Scientist: The target is homogentisate 1,2-dioxygenase from an unclassified Sphingomonas, possibly just one domain of it.

Target sequence: MMPMIHALLFMLQVAATASHAPVPCPVTPLALPAPLAGWGELSSAPNIGKRFTVAGHERLKGLTAAEAARGGRAATLFITVANPGSYTLALGNAAWIDVASGGSTLVSTGHGHGPACSGIRKMVTFDLLPGRYAMRLSGMKTATIEMAILPN

Starting minibinder: DEEFEKALEKFRKNPEKLREVKKKMNEYFERRKKEAGGDPEKIRKLIRRKQKLFRLYKKAAGPDDGQDDDDD

Modelled complex:
Amino acid sequence: MMPMIHALLFMLQVAATASHAPVPCPVTPLALPAPLAGWGELSSAPNIGKRFTVAGHERLKGLTAAEAARGGRAATLFITVANPGSYTLALGNAAWIDVASGGSTLVSTGHGHGPACSGIRKMVTFDLLPGRYAMRLSGMKTATIEMAILPN
Amino acid sequence: DEEFEKALEKFRKNPEKLREVKKKMNEYFERRKKEAGGDPEKIRKLIRRKQKLFRLYKKAAGPDDGQDDDDD
Repeated sequence: MMPMIHALLFMLQVAATASHAPVPCPVTPLALPAPLAGWGELSSAPNIGKRFTVAGHERLKGLTAAEAARGGRAATLFITVANPGSYTLALGNAAWIDVASGGSTLVSTGHGHGPACSGIRKMVTFDLLPGRYAMRLSGMKTATIEMAILPN
Repeated sequence: DEEFEKALEKFRKNPEKLREVKKKMNEYFERRKKEAGGDPEKIRKLIRRKQKLFRLYKKAAGPDDGQDDDDD
């Protein structure tokens, strides 16, 4: 009598807790979808294909008026693209991403959030031809940000 | 392209219609990319055309390029 009632109450409490609380992220990183697999690979330098750390600066020169108006920290990276295609620029925290070539800013083709528990906060997609690009982050709210540039 | 630009001007202050146009553009070019079968020259031509149309889209949509990273 008593064991059955306690087990039932315990099961109900566990179910209620699960329905009201967010599920904690696992300590071990989840497997990422194949296009995002490079987020799990670390590099010490900016690159295409692996995640790297970007330091933000409070008084970066060369920003557009819109970039400067966002406040916070900013960063500029120069990346050479060899293969034409769609690229996902993934960030571990909030910031605005602009990509420029030859002084002209490209238009992003889409944006969204990363998979749950991936550590990817934001994704912005661009179509890129071969060439050298300035990739600018603005409105950074932290001193550093994790970033990856991933071919689709 | 002139008809596309005229249509975009009609939607200039209608964000929902502009989002629909962007979605349709992405769908069209994804289909064309699949049809290209990995041909590098066809892919480059598609990207150039897509970039041109997205520039016209940005003129209609304004300075905000849709990178809303706010709250989730």

Colleague: All structures and outcomes here are computed predictions, untested by experiment.

Scientist: What happens with p.Lys50His/p.Lys58Arg/p.Asp65Lys? The binder's Lys50 lies against target Thr109 and forms a salt bridge with Asp127, Lys58 rests on Val107, and Asp65 has no lasting contact.

Colleague: It ranks far lower than the start, our reference, and cannot be docked reliably. Histidine is shorter than lysine and mostly uncharged, so it may lose the salt bridge, but any of the three mutations could contribute.

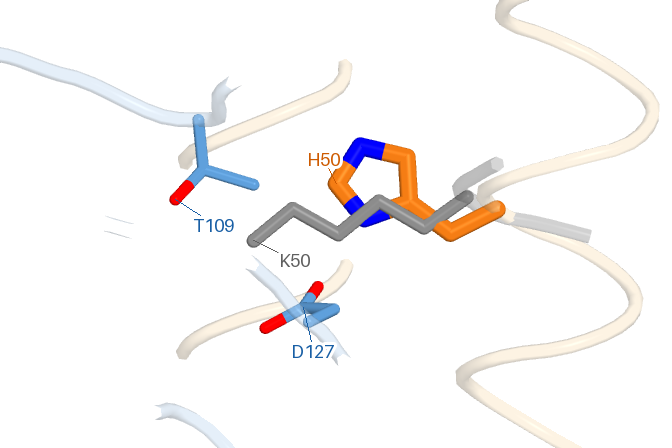
Binder p.Lys50His beside target Thr109 and Asp127, with the old side chain gray, the new one orange and target residues blue. Here and below, any dashes link polar atoms that lie close in one sampled model; the description keeps to bonds found in a majority of the models.

Scientist: And p.Phe54Ser/p.Asp69Glu/p.Asp72Asn? Phe54, in the binder's third helix, covers target Val107 and Thr109, while both tail aspartates graze His113.

Colleague: This ranks far lower, with no dependable placement. The tail changes are conservative, so I suspect the loss of the phenyl ring, though this mutant doesn't isolate it.

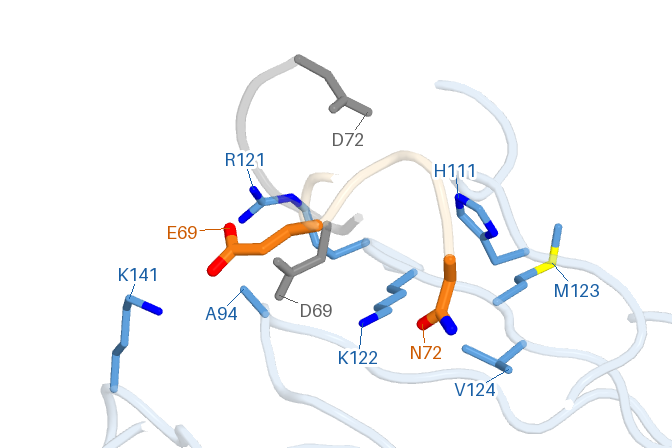
Binder p.Asp69Glu/p.Asp72Asn, overlaid on the reference pose near target His111, Arg121 and Lys122.

Scientist: Next is p.Lys58Leu/p.Gly66Phe/p.Asp69Glu. Lys58 meets target Val107, Gly66 makes a backbone hydrogen bond to His111, and Asp69 brushes His113.

Colleague: The mutant ranks lower. Leu58 keeps the Val107 contact, Phe66 only skims His111, and Glu69 lightly touches Ala94, Trp96, Lys122 and Lys141. Losing the backbone bond may be the cost.

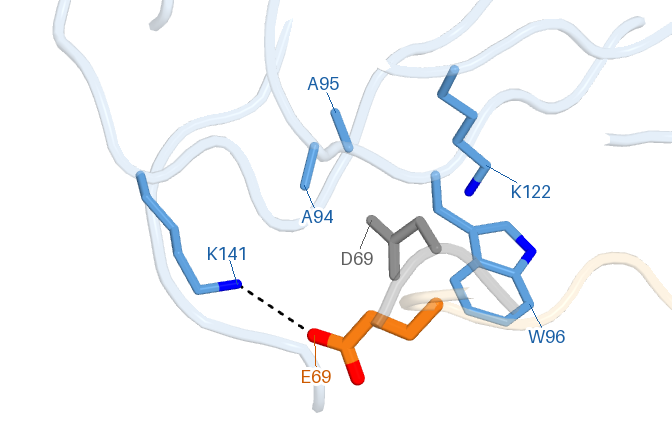
Binder p.Asp69Glu near target Ala94, Trp96, Lys122 and Lys141.

Scientist: What about p.Asn26Met/p.Ile47Arg/p.Asp69Gly? Asn26 hydrogen-bonds to the backbone of target Thr109, Ile47 nestles against Pro84, Gly85, Asp127 and Leu129, and Asp69 grazes His113.

Colleague: Far lower, and its position becomes uncertain. Methionine cannot replace the amide's hydrogen bond, and arginine brings charge to a largely nonpolar patch. Either might explain it.

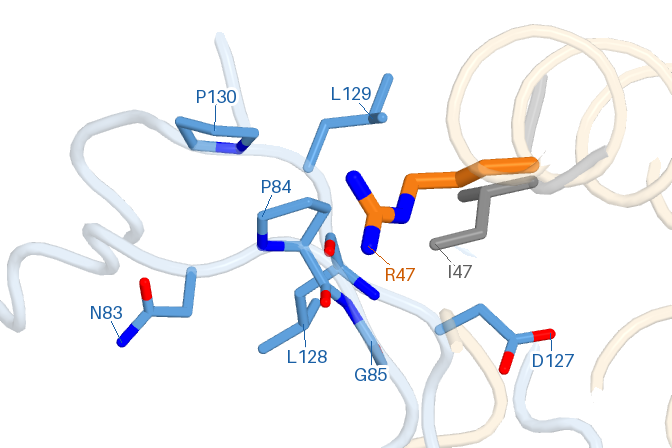
Binder p.Ile47Arg, overlaid on the reference pose near target Pro84, Gly85, Asp127 and Leu129.

Scientist: Then p.Lys22Tyr/p.Arg44Leu/p.Asp68Glu. Arg44 leans on target Pro84 and Leu129. Lys22 is in slight contact with Thr109, and Asp68 with Trp96 and His111.

Colleague: It ranks far lower, without a trustworthy pose. Leucine looks suited to those nonpolar neighbours, but may lack arginine's reach. The three effects can't be separated.

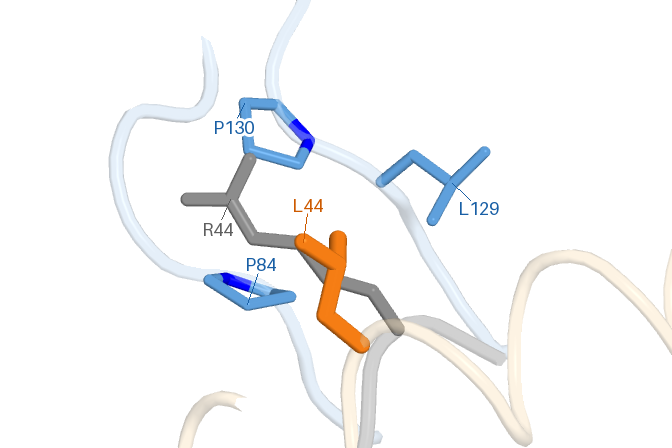
Binder p.Arg44Leu beside target Pro84, Leu129 and Pro130.

Scientist: How does p.Gln67Val fare? In the binder's tail, Gln67 fits against target Trp96, Ile97, Lys122 and Val124, hydrogen-bonding to Lys122 and the Ile97 backbone.

Colleague: That ranks lower. Val67 retains only Trp96. The site seems to need a longer side chain with a polar tip, and valine is short and nonpolar.

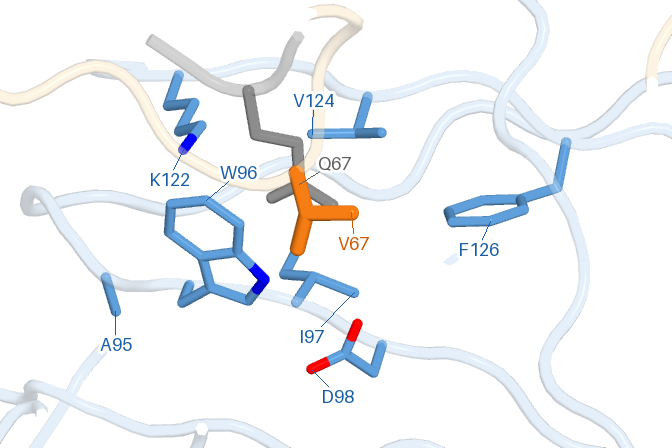
Binder p.Gln67Val near target Trp96, Ile97, Lys122 and Val124.

Scientist: And p.Glu20Lys/p.Lys33Ser/p.Gly66Glu? The first two sit in the binder's second helix with no regular target contact, and Gly66 has its backbone bond to target His111.

Colleague: This ranks higher and becomes the reference, with all three mutations carried forward. Glu66 lies against Trp96 and hydrogen-bonds to Ser108, which glycine, lacking a side chain, did not reach. That may steady the tail, though Lys20 and Ser33, still without contacts, could help indirectly.

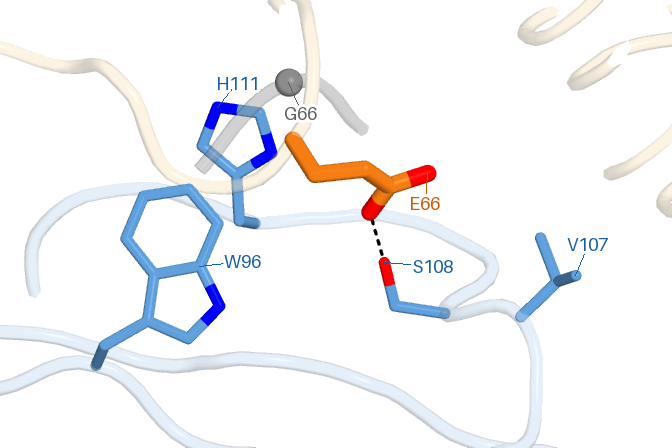
Binder p.Gly66Glu near target Trp96, Ser108 and His111, with the earlier binder overlaid on the new pose.

Scientist: What of p.Asp1Ile/p.Gln67Val/p.Asp71Leu? Neither aspartate holds the target. Gln67 has its earlier contacts, plus a backbone bond to target Lys122.

Colleague: It ranks far lower. The binder shifts, Val67 loses its hold, and Leu71 settles on Ala94, Ala95, Trp96 and Lys122, while Ile1 stays free. The new nonpolar contacts apparently can't replace the glutamine's network.

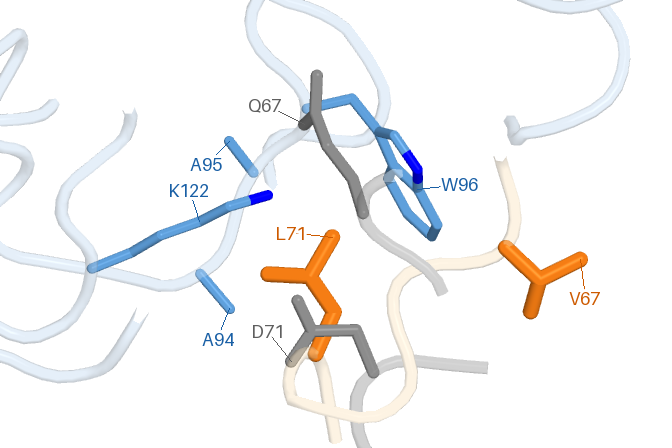
Binder p.Gln67Val/p.Asp71Leu near target Ala94, Ala95, Trp96 and Lys122, with the earlier binder overlaid on the new pose.

Scientist: Take p.Asp71Glu, at that same unengaged tail position.

Colleague: The ranking is about level, so Asp71 stays. Glu71 just reaches target Arg121. It keeps the charge, and such a glancing contact probably adds little.

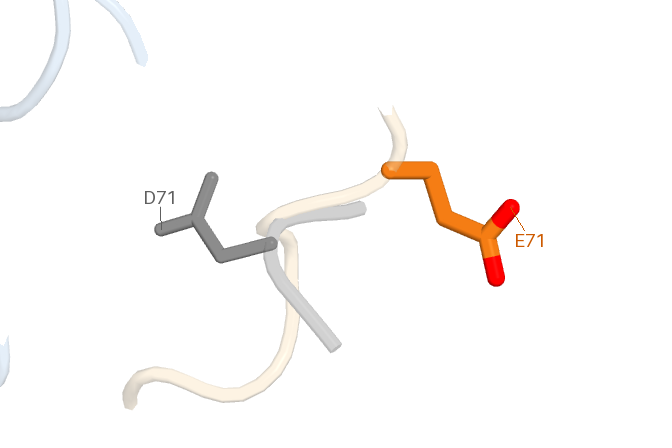
Binder p.Asp71Glu, with the earlier binder overlaid on the new pose and no target residue close enough to draw.

Scientist: And p.Leu53Phe? Leu53 is in the binder's third helix and has no steady partner on the target.

Colleague: It ranks far lower. Phe53 finds no partner either, and the binder's Asn26 loses its bond to the target's Thr109 backbone. Perhaps the larger ring disturbs how the helices fit together.

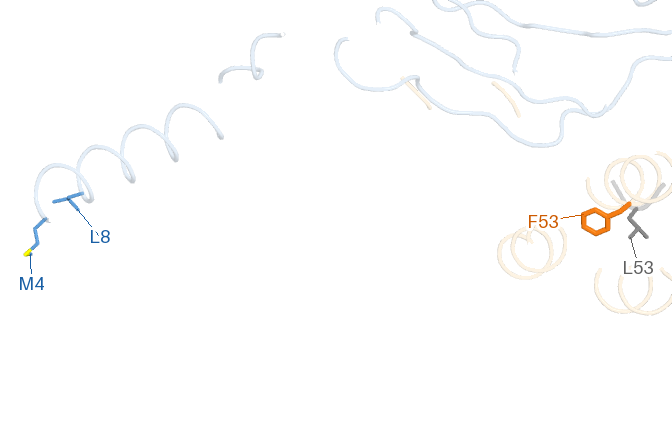
Binder p.Leu53Phe, with target Met4 and Leu8.

Scientist: What does p.Phe54Ser do alone, where the ring covers target Val107 and Thr109?

Colleague: The mutant falls far lower, with no reliable docking. So this mutation is sufficient for a large loss, probably because a small polar serine cannot cover those nonpolar surfaces.

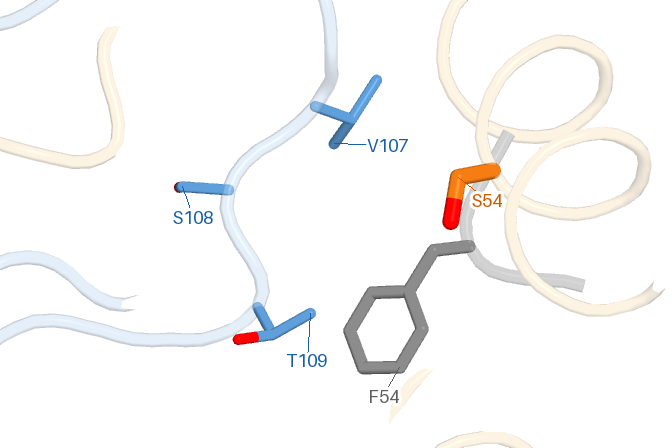
Binder p.Phe54Ser beside target Val107, Ser108 and Thr109.

Scientist: Now p.Phe11Pro/p.Tyr28Met/p.Lys50Phe. Phe11 and Tyr28 don't engage the target, while Lys50 meets target Thr109 and pairs with Asp127.

Colleague: This ranks far lower, and no convincing pose emerges. Phenylalanine cannot form the salt bridge, but proline may also break the first helix, so the cause is ambiguous.

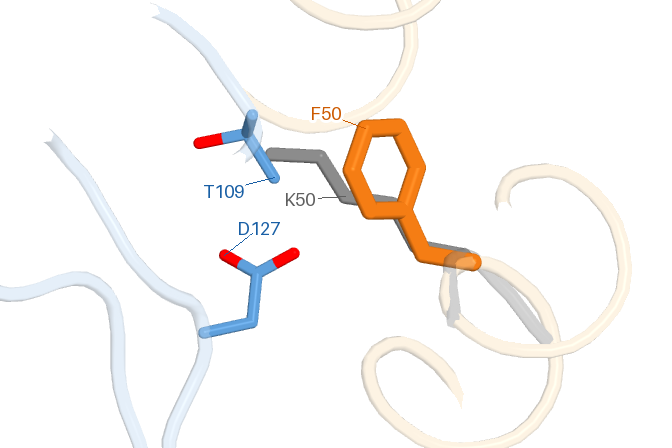
Binder p.Lys50Phe, overlaid on the reference pose beside target Thr109 and Asp127.

Scientist: How about p.Glu3Ala? Glu3, in the binder's first helix, makes no lasting target contact.

Colleague: It ranks about the same and isn't kept. Ala3 makes none either, and alanine suits helices, so presumably little is disturbed.

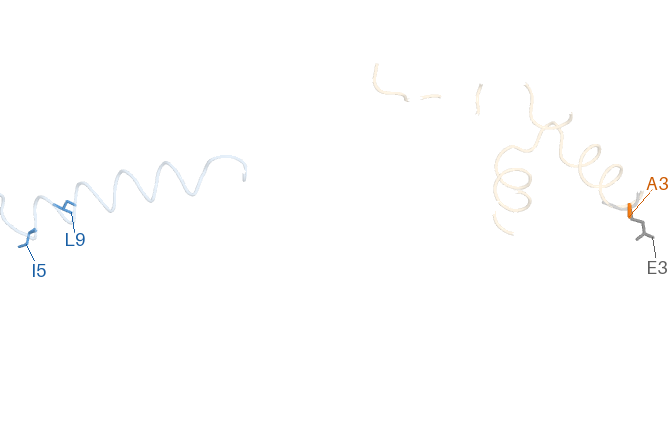
Binder p.Glu3Ala, with target Ile5 and Leu9.

Scientist: And p.Ala7Val/p.Val21Phe/p.Glu66Asp? The first two are off the interface, while Glu66 touches target Trp96 and bonds to Ser108.

Colleague: There's no real change in rank, and the reference stands. Val7 and Phe21 remain unengaged, and Asp66 keeps both contacts, suggesting that either acidic side chain can serve.

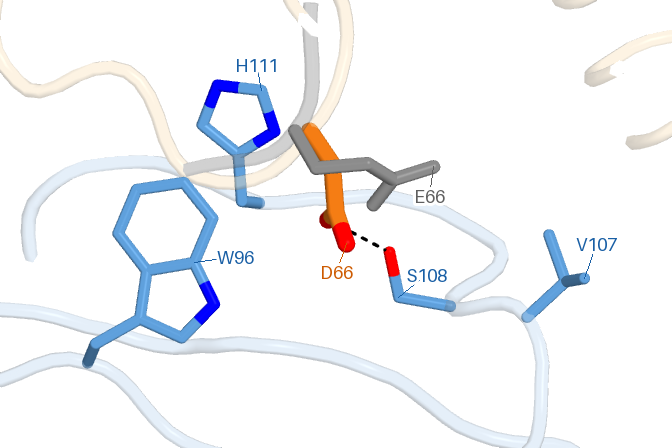
Binder p.Glu66Asp near target Trp96, Ser108 and His111.

Scientist: What about p.Gln67Glu? Gln67 sits among target Trp96, Ile97, Lys122 and Val124, bonded to Ile97 and Lys122.

Colleague: It ranks far lower. The binder moves and Glu67 has no stable contact. Glutamate has nearly the same shape, but is charged and lacks the amide's hydrogen-bond donor. Together with valine, that suggests the site needs the neutral amide itself.

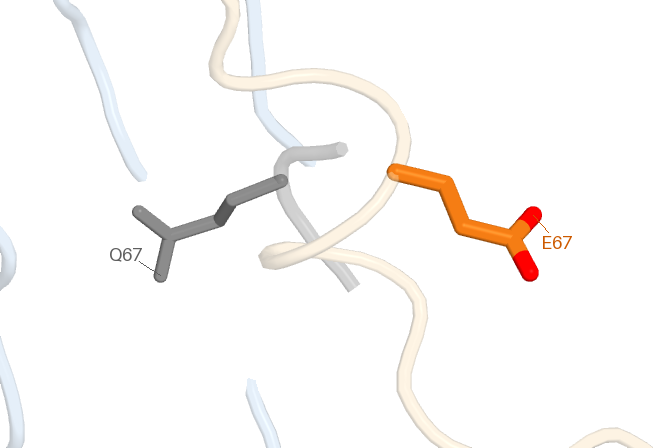
Binder p.Gln67Glu, with the earlier binder overlaid on the new pose and no target residue close enough to draw.

Scientist: Then p.Asp1Met/p.Glu3Leu/p.Lys50His. Of these, only Lys50 engages the target, at Thr109 and Asp127.

Colleague: Far lower, with the placement unresolved. That points toward the salt bridge again, although Lys50 is never changed alone.

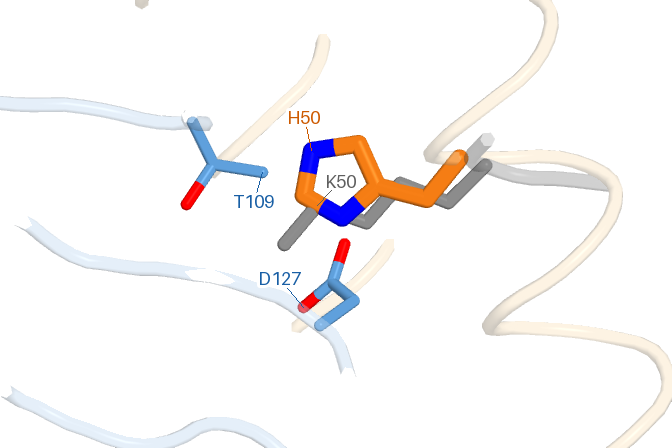
Binder p.Lys50His, overlaid on the reference pose beside target Thr109 and Asp127.

Scientist: And p.Pro15Lys? Pro15 lies early in the binder's second helix, without a steady target contact.

Colleague: This ranks higher, and the reference now carries it. Lys15 doesn't engage the target either, but the binder's Asp65 comes to rest on target Trp96. The contacts don't explain how so distant a mutation does that.

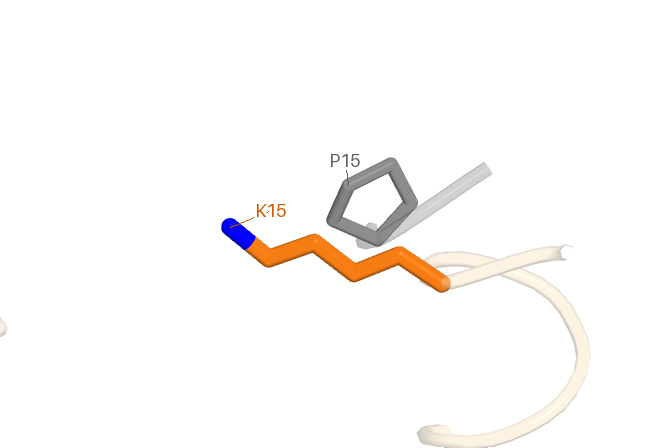
Binder p.Pro15Lys, with no target residue close enough to draw.

Scientist: What happens with p.Phe54Leu/p.Lys58Val/p.Asp69Glu? Phe54 spans target Val107 and Thr109, Lys58 meets Val107, and Asp69 now has no regular contact.

Colleague: It ranks lower. Leu54 and Val58 touch only Val107, and Glu69 stays free. The binder's Lys22 gains contact with Thr109 and Glu66 with His111, but Lys50 no longer packs against Asp127, nor Asp65 against Trp96. Leucine may be too small to span the patch, though it isn't tested alone.

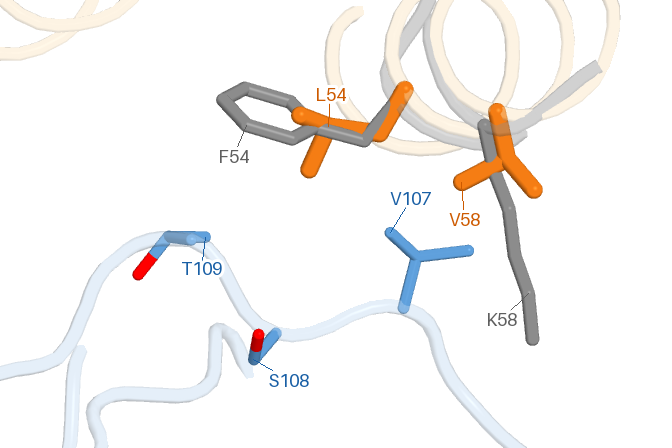
Binder p.Phe54Leu/p.Lys58Val beside target Val107, Ser108 and Thr109.

Scientist: Which design is best overall?

Colleague: The one carrying p.Pro15Lys/p.Glu20Lys/p.Lys33Ser/p.Gly66Glu. It ranks far higher than the start, with a confidently predicted interface.

Its sequence: DEEFEKALEKFRKNKEKLRKVKKKMNEYFERRSKEAGGDPEKIRKLIRRKQKLFRLYKKAAGPDDEQDDDDD

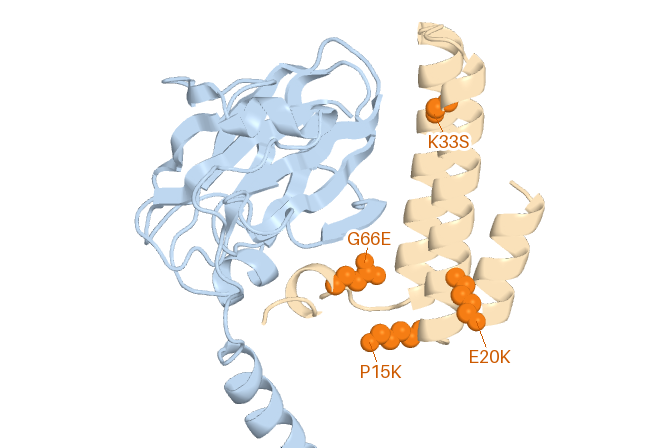
The final complex, with the target pale blue, the binder pale orange and the mutated side chains as orange spheres.

Scientist: So what does this target want from a binder?

Colleague: The predictions favor a helix and a tail that both hold on. Single mutations give the clearest evidence, supporting a large nonpolar ring at binder position 54, over target Val107 and Thr109, and glutamine at 67, bonded to Ile97 and Lys122.

Combined mutations suggest, less firmly, keeping the positive Lys50 opposite target Asp127, the nonpolar Ile47 and long Arg44 against Pro84 and Leu129, and Asn26's amide on the Thr109 backbone. The binder's Gln51 also bonds to the Asp127 backbone, but is untested.

In the tail, an acidic residue at 66 looks suitable, although in the final model its hydrogen bond runs from its backbone to target His111. The binder's Asp65 and Asp68 lie on Trp96, Asp70 makes a backbone bond to His113, and Asp71 pairs with Arg121.

The predictions disfavor serine at 54, valine or glutamate at 67, and probably losing the charge at 50. Positions without target contacts matter too: they favor lysine over proline at 15, and leucine over the bulkier phenylalanine at 53.